# Mutating a minibinder against a Mesorhizobium DUF982 domain-containing protein

Target sequence: MNCDRDGSRHSSSERITPLRRCCLRSQGVAVMRDEQFDIPVTIESERIGRPLAVTRTVQAASLLVDKWPDEKRGPKYRAALKAMMDAMEQRRAVGSARRAFAAAAKEADVFVREGRH

Starting binder: QEEEEKKKTAKERAEIIMELIMALIILAFIASQPGVSEEQREKIESIIAKIAKKIEKKIKKLA

In silico complex, binder last:
């Protein structure tokens, strides 16, 4: 059976029948992937130098791990770190993870803006 | 008072250790990315070594 499309009968597709063979990833180990944010989060600090538009989960996670001020690593920082892992393992929506990263940036006082301009 | 501070400190230390472990996992993943240069990879592995040392020290203080 080909499970690549649900066709024109979508009105009843709210059934709990998942895409069988095509959607087997939930059976195995989660594979981490870099995901793109829906909108950029711009941050700035002395360690970073210039305003930096963060657009990807790998980029955000790298900043959290390597460039984040030690004294500013509070509860929001820990939540953002976990959110980046969860998003990269496809266990959390990327927008939710982006919001958690923005909250950590506000906690660390490095937040500039979310989105363009 | 002192007993509560000791419990808070131990809990806080455990949370820091878990945070450092997550950082190691993320760094290993970042180092595996296809666009990472050899110099960036060496830098990441140096950071991993430093974090592993911090974890070891904090675990010894828990003992």
């Amino acid at each position: 059976m080909n499970c690549d499309r649900d066709g024109s009968r979508h009105s009843s597709s709210e059934r709990i029948t998942p895409l069988r063979r095509c959607c087997l990833r939930s059976q195995g180990v989660a594979v981490m992937r870099d995901e793109q944010f829906d909108i950029p989060v711009t941050i700035e600090s002395e360690r970073i130098g210039r305003p930096l538009a963060v657009t990807r989960t790998v980029q955000a996670a790298s900043l959290l791990v390597d460039k984040w001020p030690d004294e500013k690593r509070g509860p929001k920082y820990r939540a953002a770190l976990k959110a980046m892992m969860d998003a990269m393992e496809q266990r959390r929506a990327v927008g939710s993870a982006r919001r958690a990263f923005a909250a950590a940036a506000k906690e660390a006082d490095v937040f500039v803006r979310e989105g363009r301009h | 008072q002192e007993e509560e501070e000791k419990k808070k400190t131990a809990k806080e230390r455990a949370e820091i250790i878990m945070e450092l472990i997550m950082a190691l996992i993320i760094l290993a993943f970042i180092a595996s990315q296809p666009g990472v240069s050899e110099e960036q990879r060496e830098k990441i592995e140096s950071i991993i070594a430093k974090i592993a040392k911090k974890i070891e020290k904090k675990i010894k203080k828990l003992a």

All structures and binding outcomes here are computed predictions, not measurements.

## Step 1: E19->L/I25->T/F29->M

The starting binder is the first parent, the design to beat. On its first helix, E19 meets target Y77 and R78, I25 meets target M85, and F29 covers target M32, R33, V58 and M88. Following these mutations, the complex shows impaired predicted binding. No reliable pose emerges, so contacts cannot explain the loss.

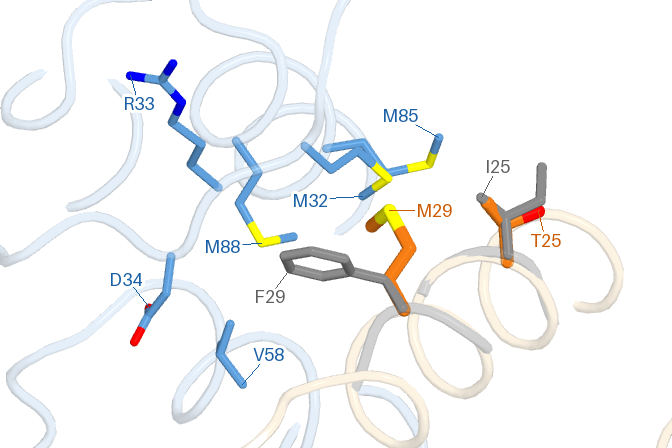
F29->M and I25->T overlaid on the parent's pose near target M32, V58, M85 and M88, with old side chains gray, new ones orange and target residues blue. Each close-up shows one of several predicted models, with close polar atoms joined by dashes; the text follows the consensus of the predictions, so the two can differ.

## Step 2: A23->M/I30->F

Also on helix 1, A23 touches target V65, and I30 touches target V58 and S62. With both enlarged, predicted binding is down versus the parent. The variant cannot be placed with confidence, leaving the cause open.

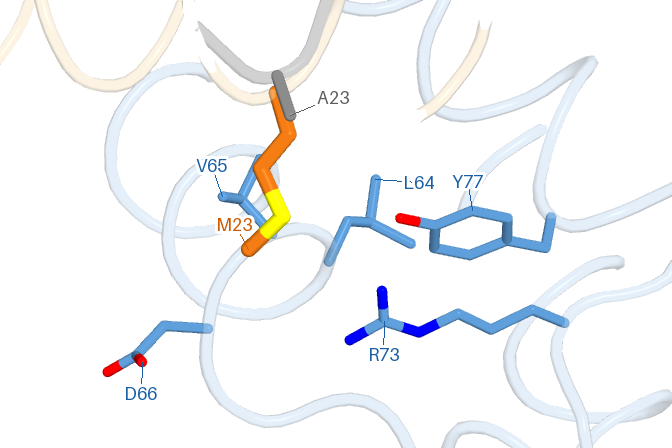
A23->M overlaid on the parent's pose, near target V65 and Y77.

## Step 3: E15->D/F29->M

Binder E15 only grazes target R78, while F29 lies against the target patch around M32 and M88. Benchmarked against the parent, this variant ranks lower for predicted binding. Its pose is uncertain too. Both variants carrying F29->M fare worse, hinting that the aromatic ring matters, though neither isolates it.

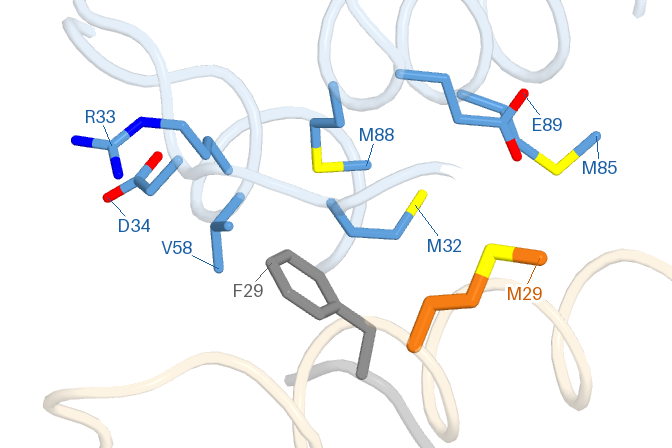
F29->M among target M32, R33, V58 and M88.

## Step 4: A23->M/I30->L/E39->R

Binder A23 rests on target V65 and I30 on target V58 and S62, while E39, on helix 2, has no lasting contact. Following these mutations, the complex shows improved predicted binding, and the variant becomes the parent.

M23 reaches target L81 as well as V65, L30 keeps isoleucine's partners, and R39 stays unengaged. Binder E19 and Q33 also gain contact with target L81 and V58, respectively. Fuller hydrophobic packing is a plausible cause, but no single mutation can take the credit.

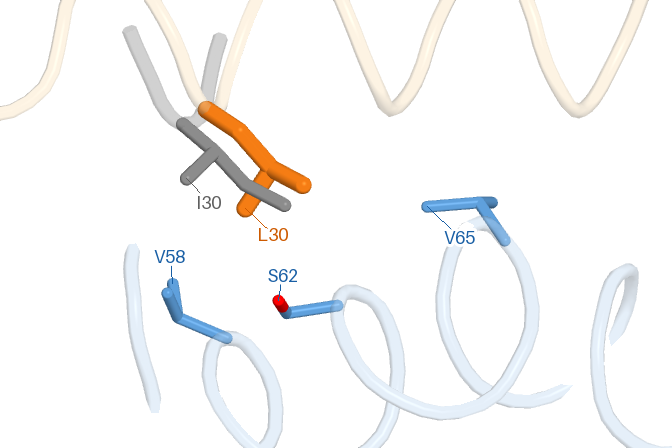
I30->L beside target V58, S62 and V65.

## Step 5: E15->R

In this parent, E15 forms a salt bridge with target R78. With the charge reversed, predicted binding is down. R15 puts a positive charge beside that arginine, and binder E19 loses both its own bridge to it and its contact with target L81. Repulsion is the likely cause.

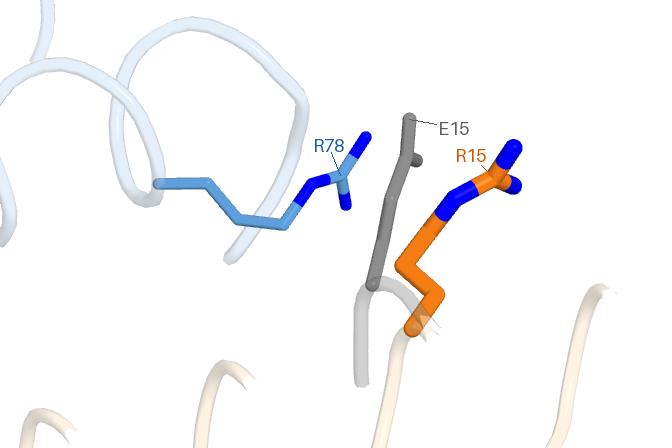
E15->R beside target R78.

## Step 6: I47->K

On helix 2, hydrophobic I47 leans against the target's acidic D66. Benchmarked against the parent, the lysine variant ranks higher for predicted binding and is carried forward.

K47 keeps the contact and adds a salt bridge. Binder K43 gives up its bridge to target D66 but also its unfavorable closeness to target K67, and binder E19 loses contact with target L81. The target's carboxylate probably prefers a polar neighbor to a hydrocarbon.

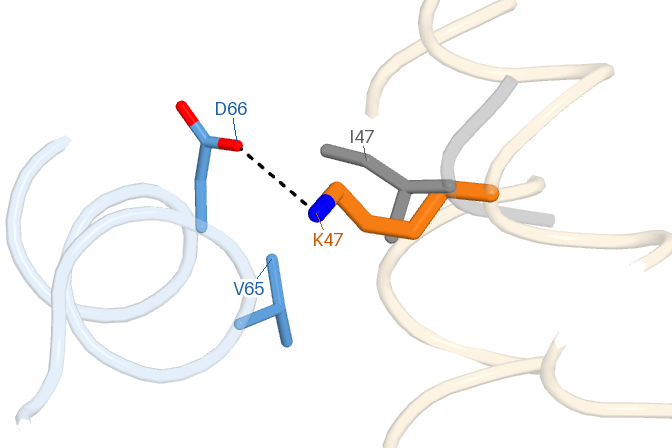
I47->K beside target V65 and D66.

## Step 7: K8->L/I25->H/L30->F

Binder K8 has no stable partner, I25 touches target M32 and M85, and L30 touches target S62. Following these mutations, the complex shows impaired predicted binding. Yet H25 adds a hydrogen bond to target E89, and F30 adds target V58 and A61, while L8 stays free. The contacts do not explain the decline.

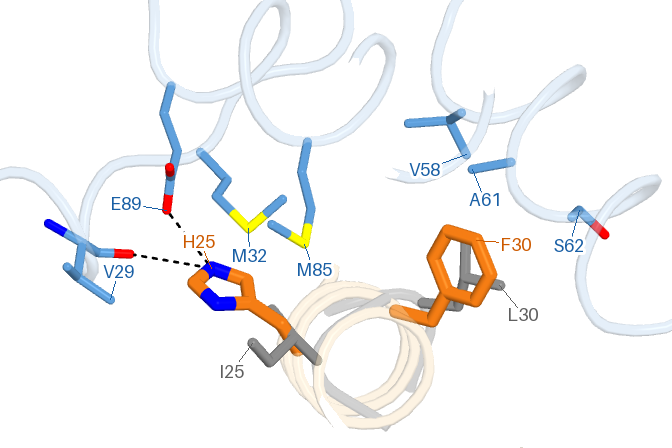
L30->F and I25->H near target V58, A61, S62, M85 and E89.

## Step 8: E15->D

E15 only brushes target R78 in the current parent. With the acid shortened, predicted binding is about flat, and the parent stays. D15 makes the same marginal contact, suggesting that charge matters more than length here.

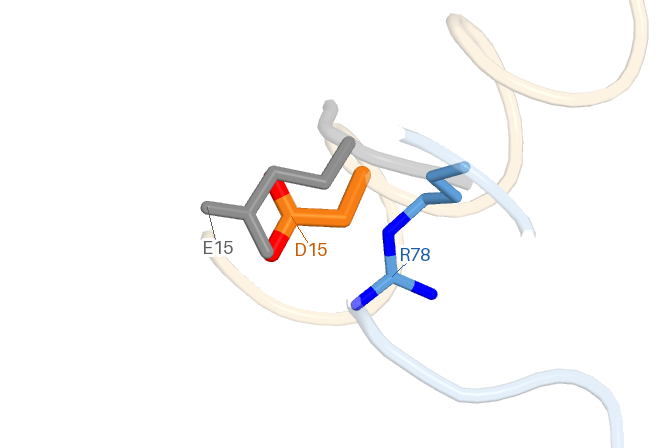
E15->D beside target R78.

## Step 9: E2->R/L30->F

Binder E2 makes no persistent contact, and L30 sits against target S62. Benchmarked against the parent, this variant ranks far lower for predicted binding. R2 finds no partner, while F30 again spreads over target V58, A61 and S62. The ring may be too bulky for this spot, although an effect of the charge reversal cannot be excluded.

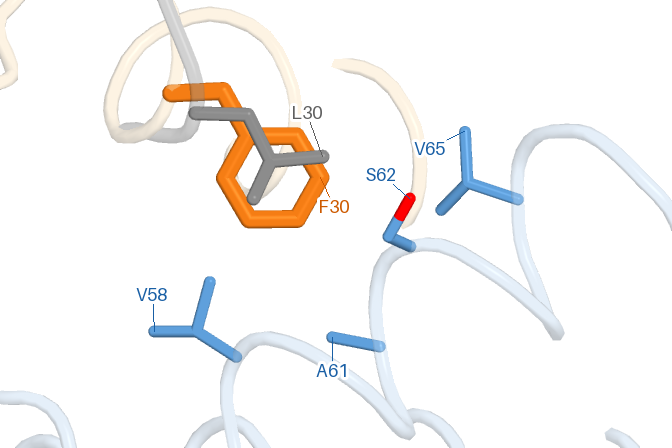
L30->F beside target V58, A61 and S62.

## Step 10: I16->D/Q33->F

Binder I16 lacks a regular partner, and Q33, in the loop between the helices, skims target V58. Following both mutations, predicted binding is essentially unchanged, and the parent is retained. D16 forms a salt bridge with target R78, and F33 lies against target D34 and V58. Their effects may be small, or may cancel.

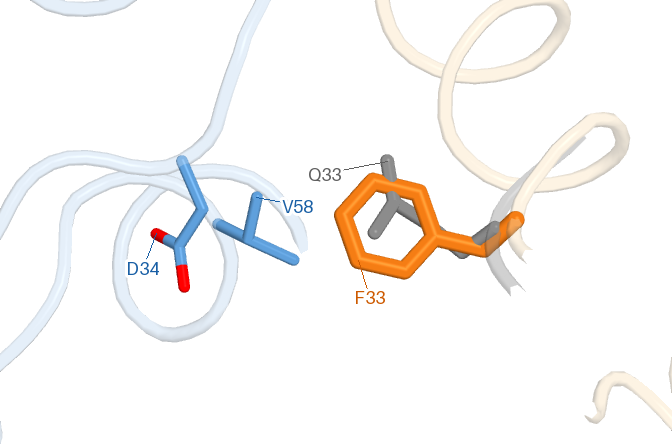
Q33->F beside target D34 and V58.

## Step 11: K47->Q

Binder K47 rests against target D66 and forms a salt bridge with it. With glutamine here, predicted binding is about flat, so lysine stays. Q47 hydrogen-bonds to the same aspartate, while binder K43 regains its bridge there and its proximity to target K67. A neutral polar side chain apparently suffices, perhaps with help from K43.

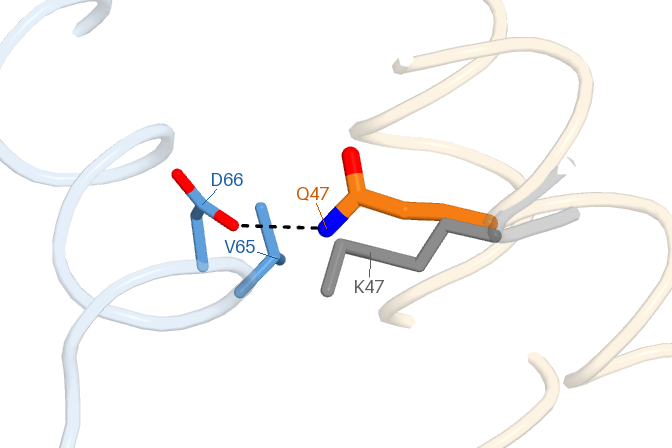
K47->Q beside target V65 and D66.

## Step 12: E19->Q/L30->Y

Binder E19 contacts target Y77 and forms a salt bridge with target R78, while L30 meets target S62. Benchmarked against the parent, this variant ranks lower for predicted binding. The binder adopts another pose, with Q19 just reaching target M32 and Y30 holding no contact. The lost charge, the added bulk or both could be responsible.

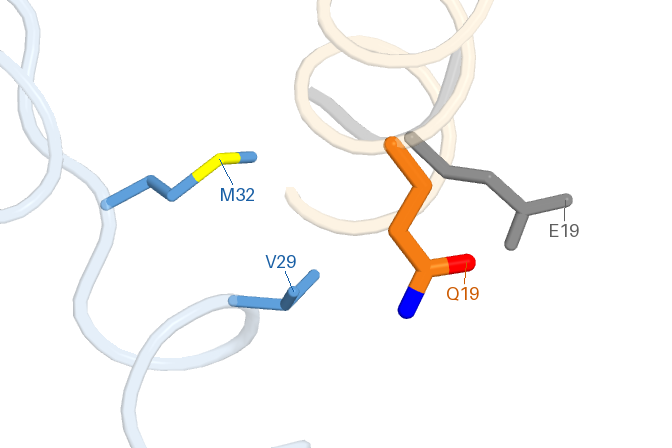
E19->Q near target V29 and M32, with the parent overlaid on the new pose.

## Step 13: E19->F

This time E19, the partner of target Y77 and R78, changes alone. Following the mutation, the complex shows severely impaired predicted binding. The pose shifts again, leaving F19 in glancing contact with target M32. The glutamate probably helps position the helix through a charge pairing that phenylalanine cannot supply.

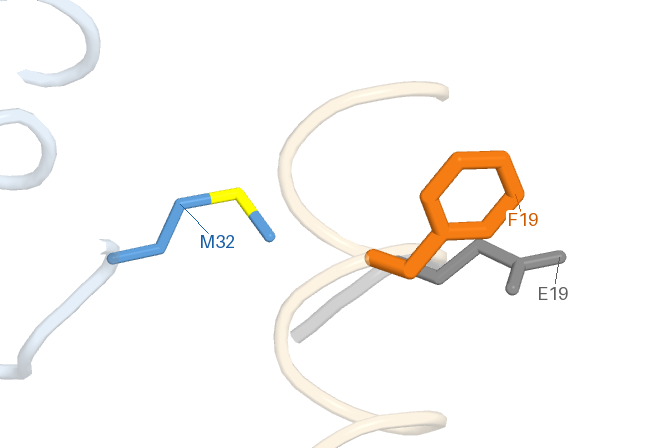
E19->F near target M32, with the parent overlaid on the new pose.

## Step 14: M23->F

Binder M23 spans target V65 and L81. With phenylalanine in its place, predicted binding is sharply down versus the parent. F23 keeps only target L81, while binder E19 loses target Y77 and binder I26 loses target A61. A rigid ring seems to fit poorly where a flexible chain can settle, disturbing its neighbors.

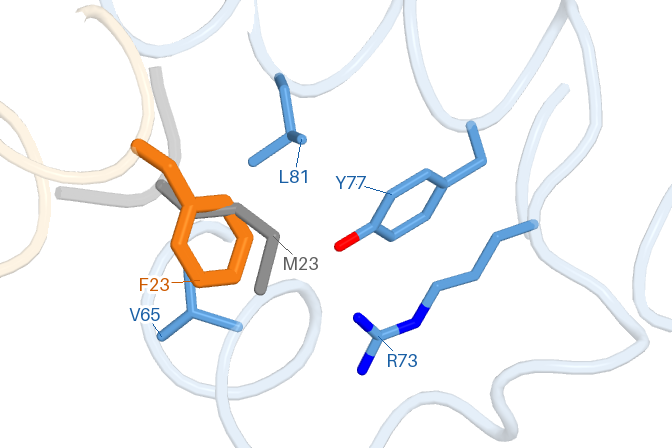
M23->F among target V65, Y77 and L81.

## Step 15: Q33->F

Binder Q33, lightly touching target V58, now changes alone. Benchmarked against the parent, the variant ranks lower for predicted binding. F33 again meets target D34 and V58, which does not explain the loss. Comparison with step 10 suggests that I16->D offsets this cost there, plausibly through its bridge to target R78.

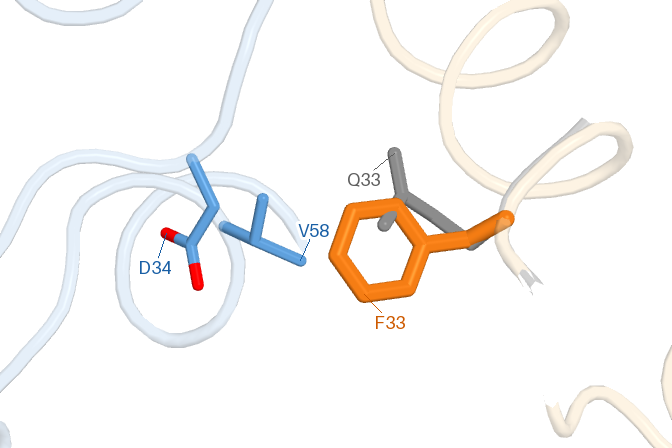
Q33->F next to target D34 and V58.

## Step 16: M23->Q/I55->L

M23 contacts target V65 and L81, whereas I55, on helix 2, has no consistent partner. Following these mutations, the complex shows improved predicted binding, making this variant the parent.

Q23 preserves both contacts and adds a hydrogen bond to target Y77, while L55 remains unengaged. Glutamine offers reach similar to methionine's with a polar tip, which probably explains the gain, although neither mutation is tested alone.

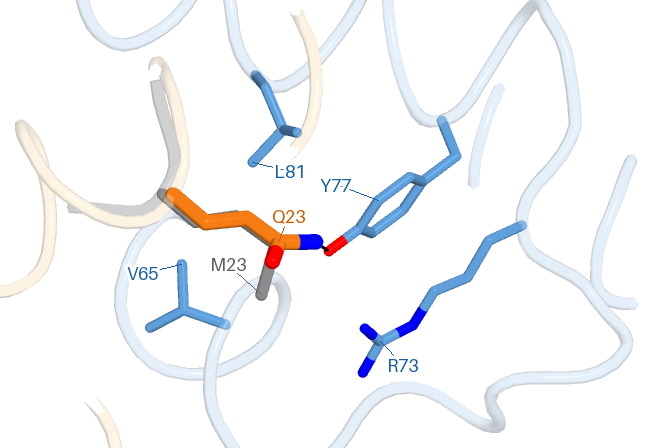
M23->Q among target V65, Y77 and L81.

## Step 17: M18->T/I25->H/L30->F

Binder M18 makes no lasting contact, I25 touches target M85, and L30 touches target S62. With all three replaced, predicted binding is far down versus the parent. T18 stays free, H25 adds target M32 and a hydrogen bond to target E89, and F30 adds target V58 and A61. However, binder F29 loses target M88, so the new rings may be crowding it.

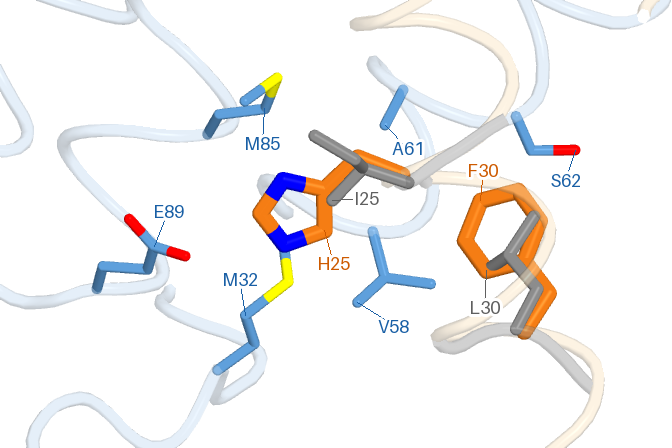
L30->F and I25->H near target V58, S62, M85 and E89, with the parent overlaid on the new pose.

## Step 18: E19->I

E19 still lies against target Y77 and pairs with target R78. Benchmarked against the parent, the isoleucine variant ranks lower for predicted binding. I19 touches only the arginine and cannot form a salt bridge. Binder I25 and Q33 gain target M32 and V58, respectively, but apparently cannot compensate.

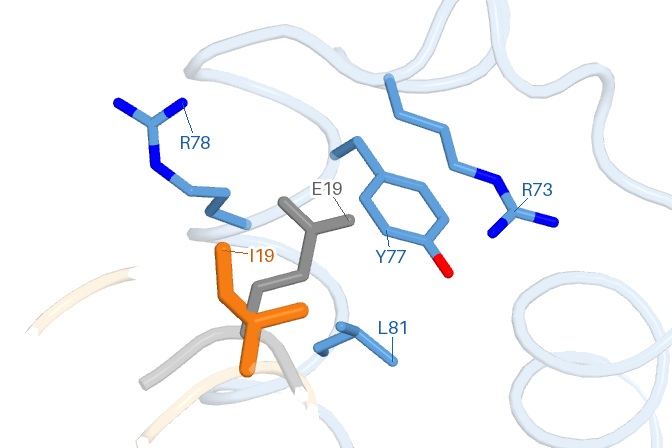
E19->I beside target Y77, R78 and L81.

## The final design

The best design comes from step 16 and ranks far above the start for predicted binding, with a confidently modelled interface. It carries A23->Q/I30->L/E39->R/I47->K/I55->L.

Final binder: QEEEEKKKTAKERAEIIMELIMQLIILAFLASQPGVSERQREKIESKIAKIAKKLEKKIKKLA

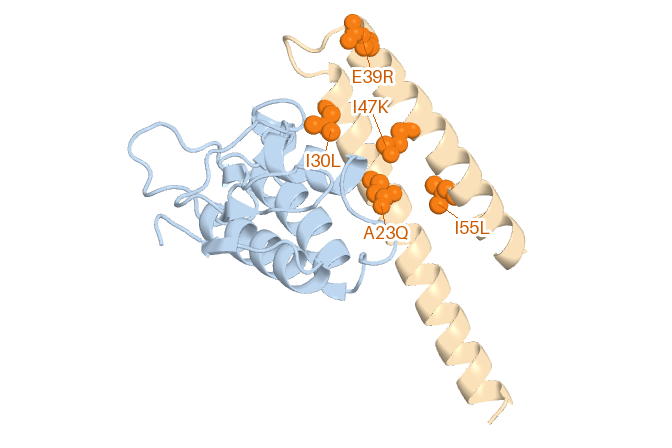
The final complex, with the target pale blue, the binder pale orange and side chains that differ from the start as orange spheres.

## What this target wants from a binder

The predictions favor a hydrophobic face on helix 1. Binder M22, I25, I26 and L27 together cover target A61, V65, L81 and M85, and F29 covers target M32, R33, V58 and M88. None is mutated alone, so their roles rest mainly on modelled contacts.

Around this face, the predictions favor glutamate at binder position 19 and an acid at 15, both facing target R78. Position 23 appears to suit a flexible chain, particularly glutamine, which can hydrogen-bond to target Y77. Leucine serves at 30, and lysine or glutamine at 47 supplies a polar partner for target D66.

They disfavor positive charge at binder position 15, losing the acid at 19, and phenylalanine at 23 or 33. Every variant with an aromatic residue at 30, or a replacement at 25 or 29, also ranks lower, though always alongside other mutations. Matching charge and shape appears to count for more than simply adding contacts.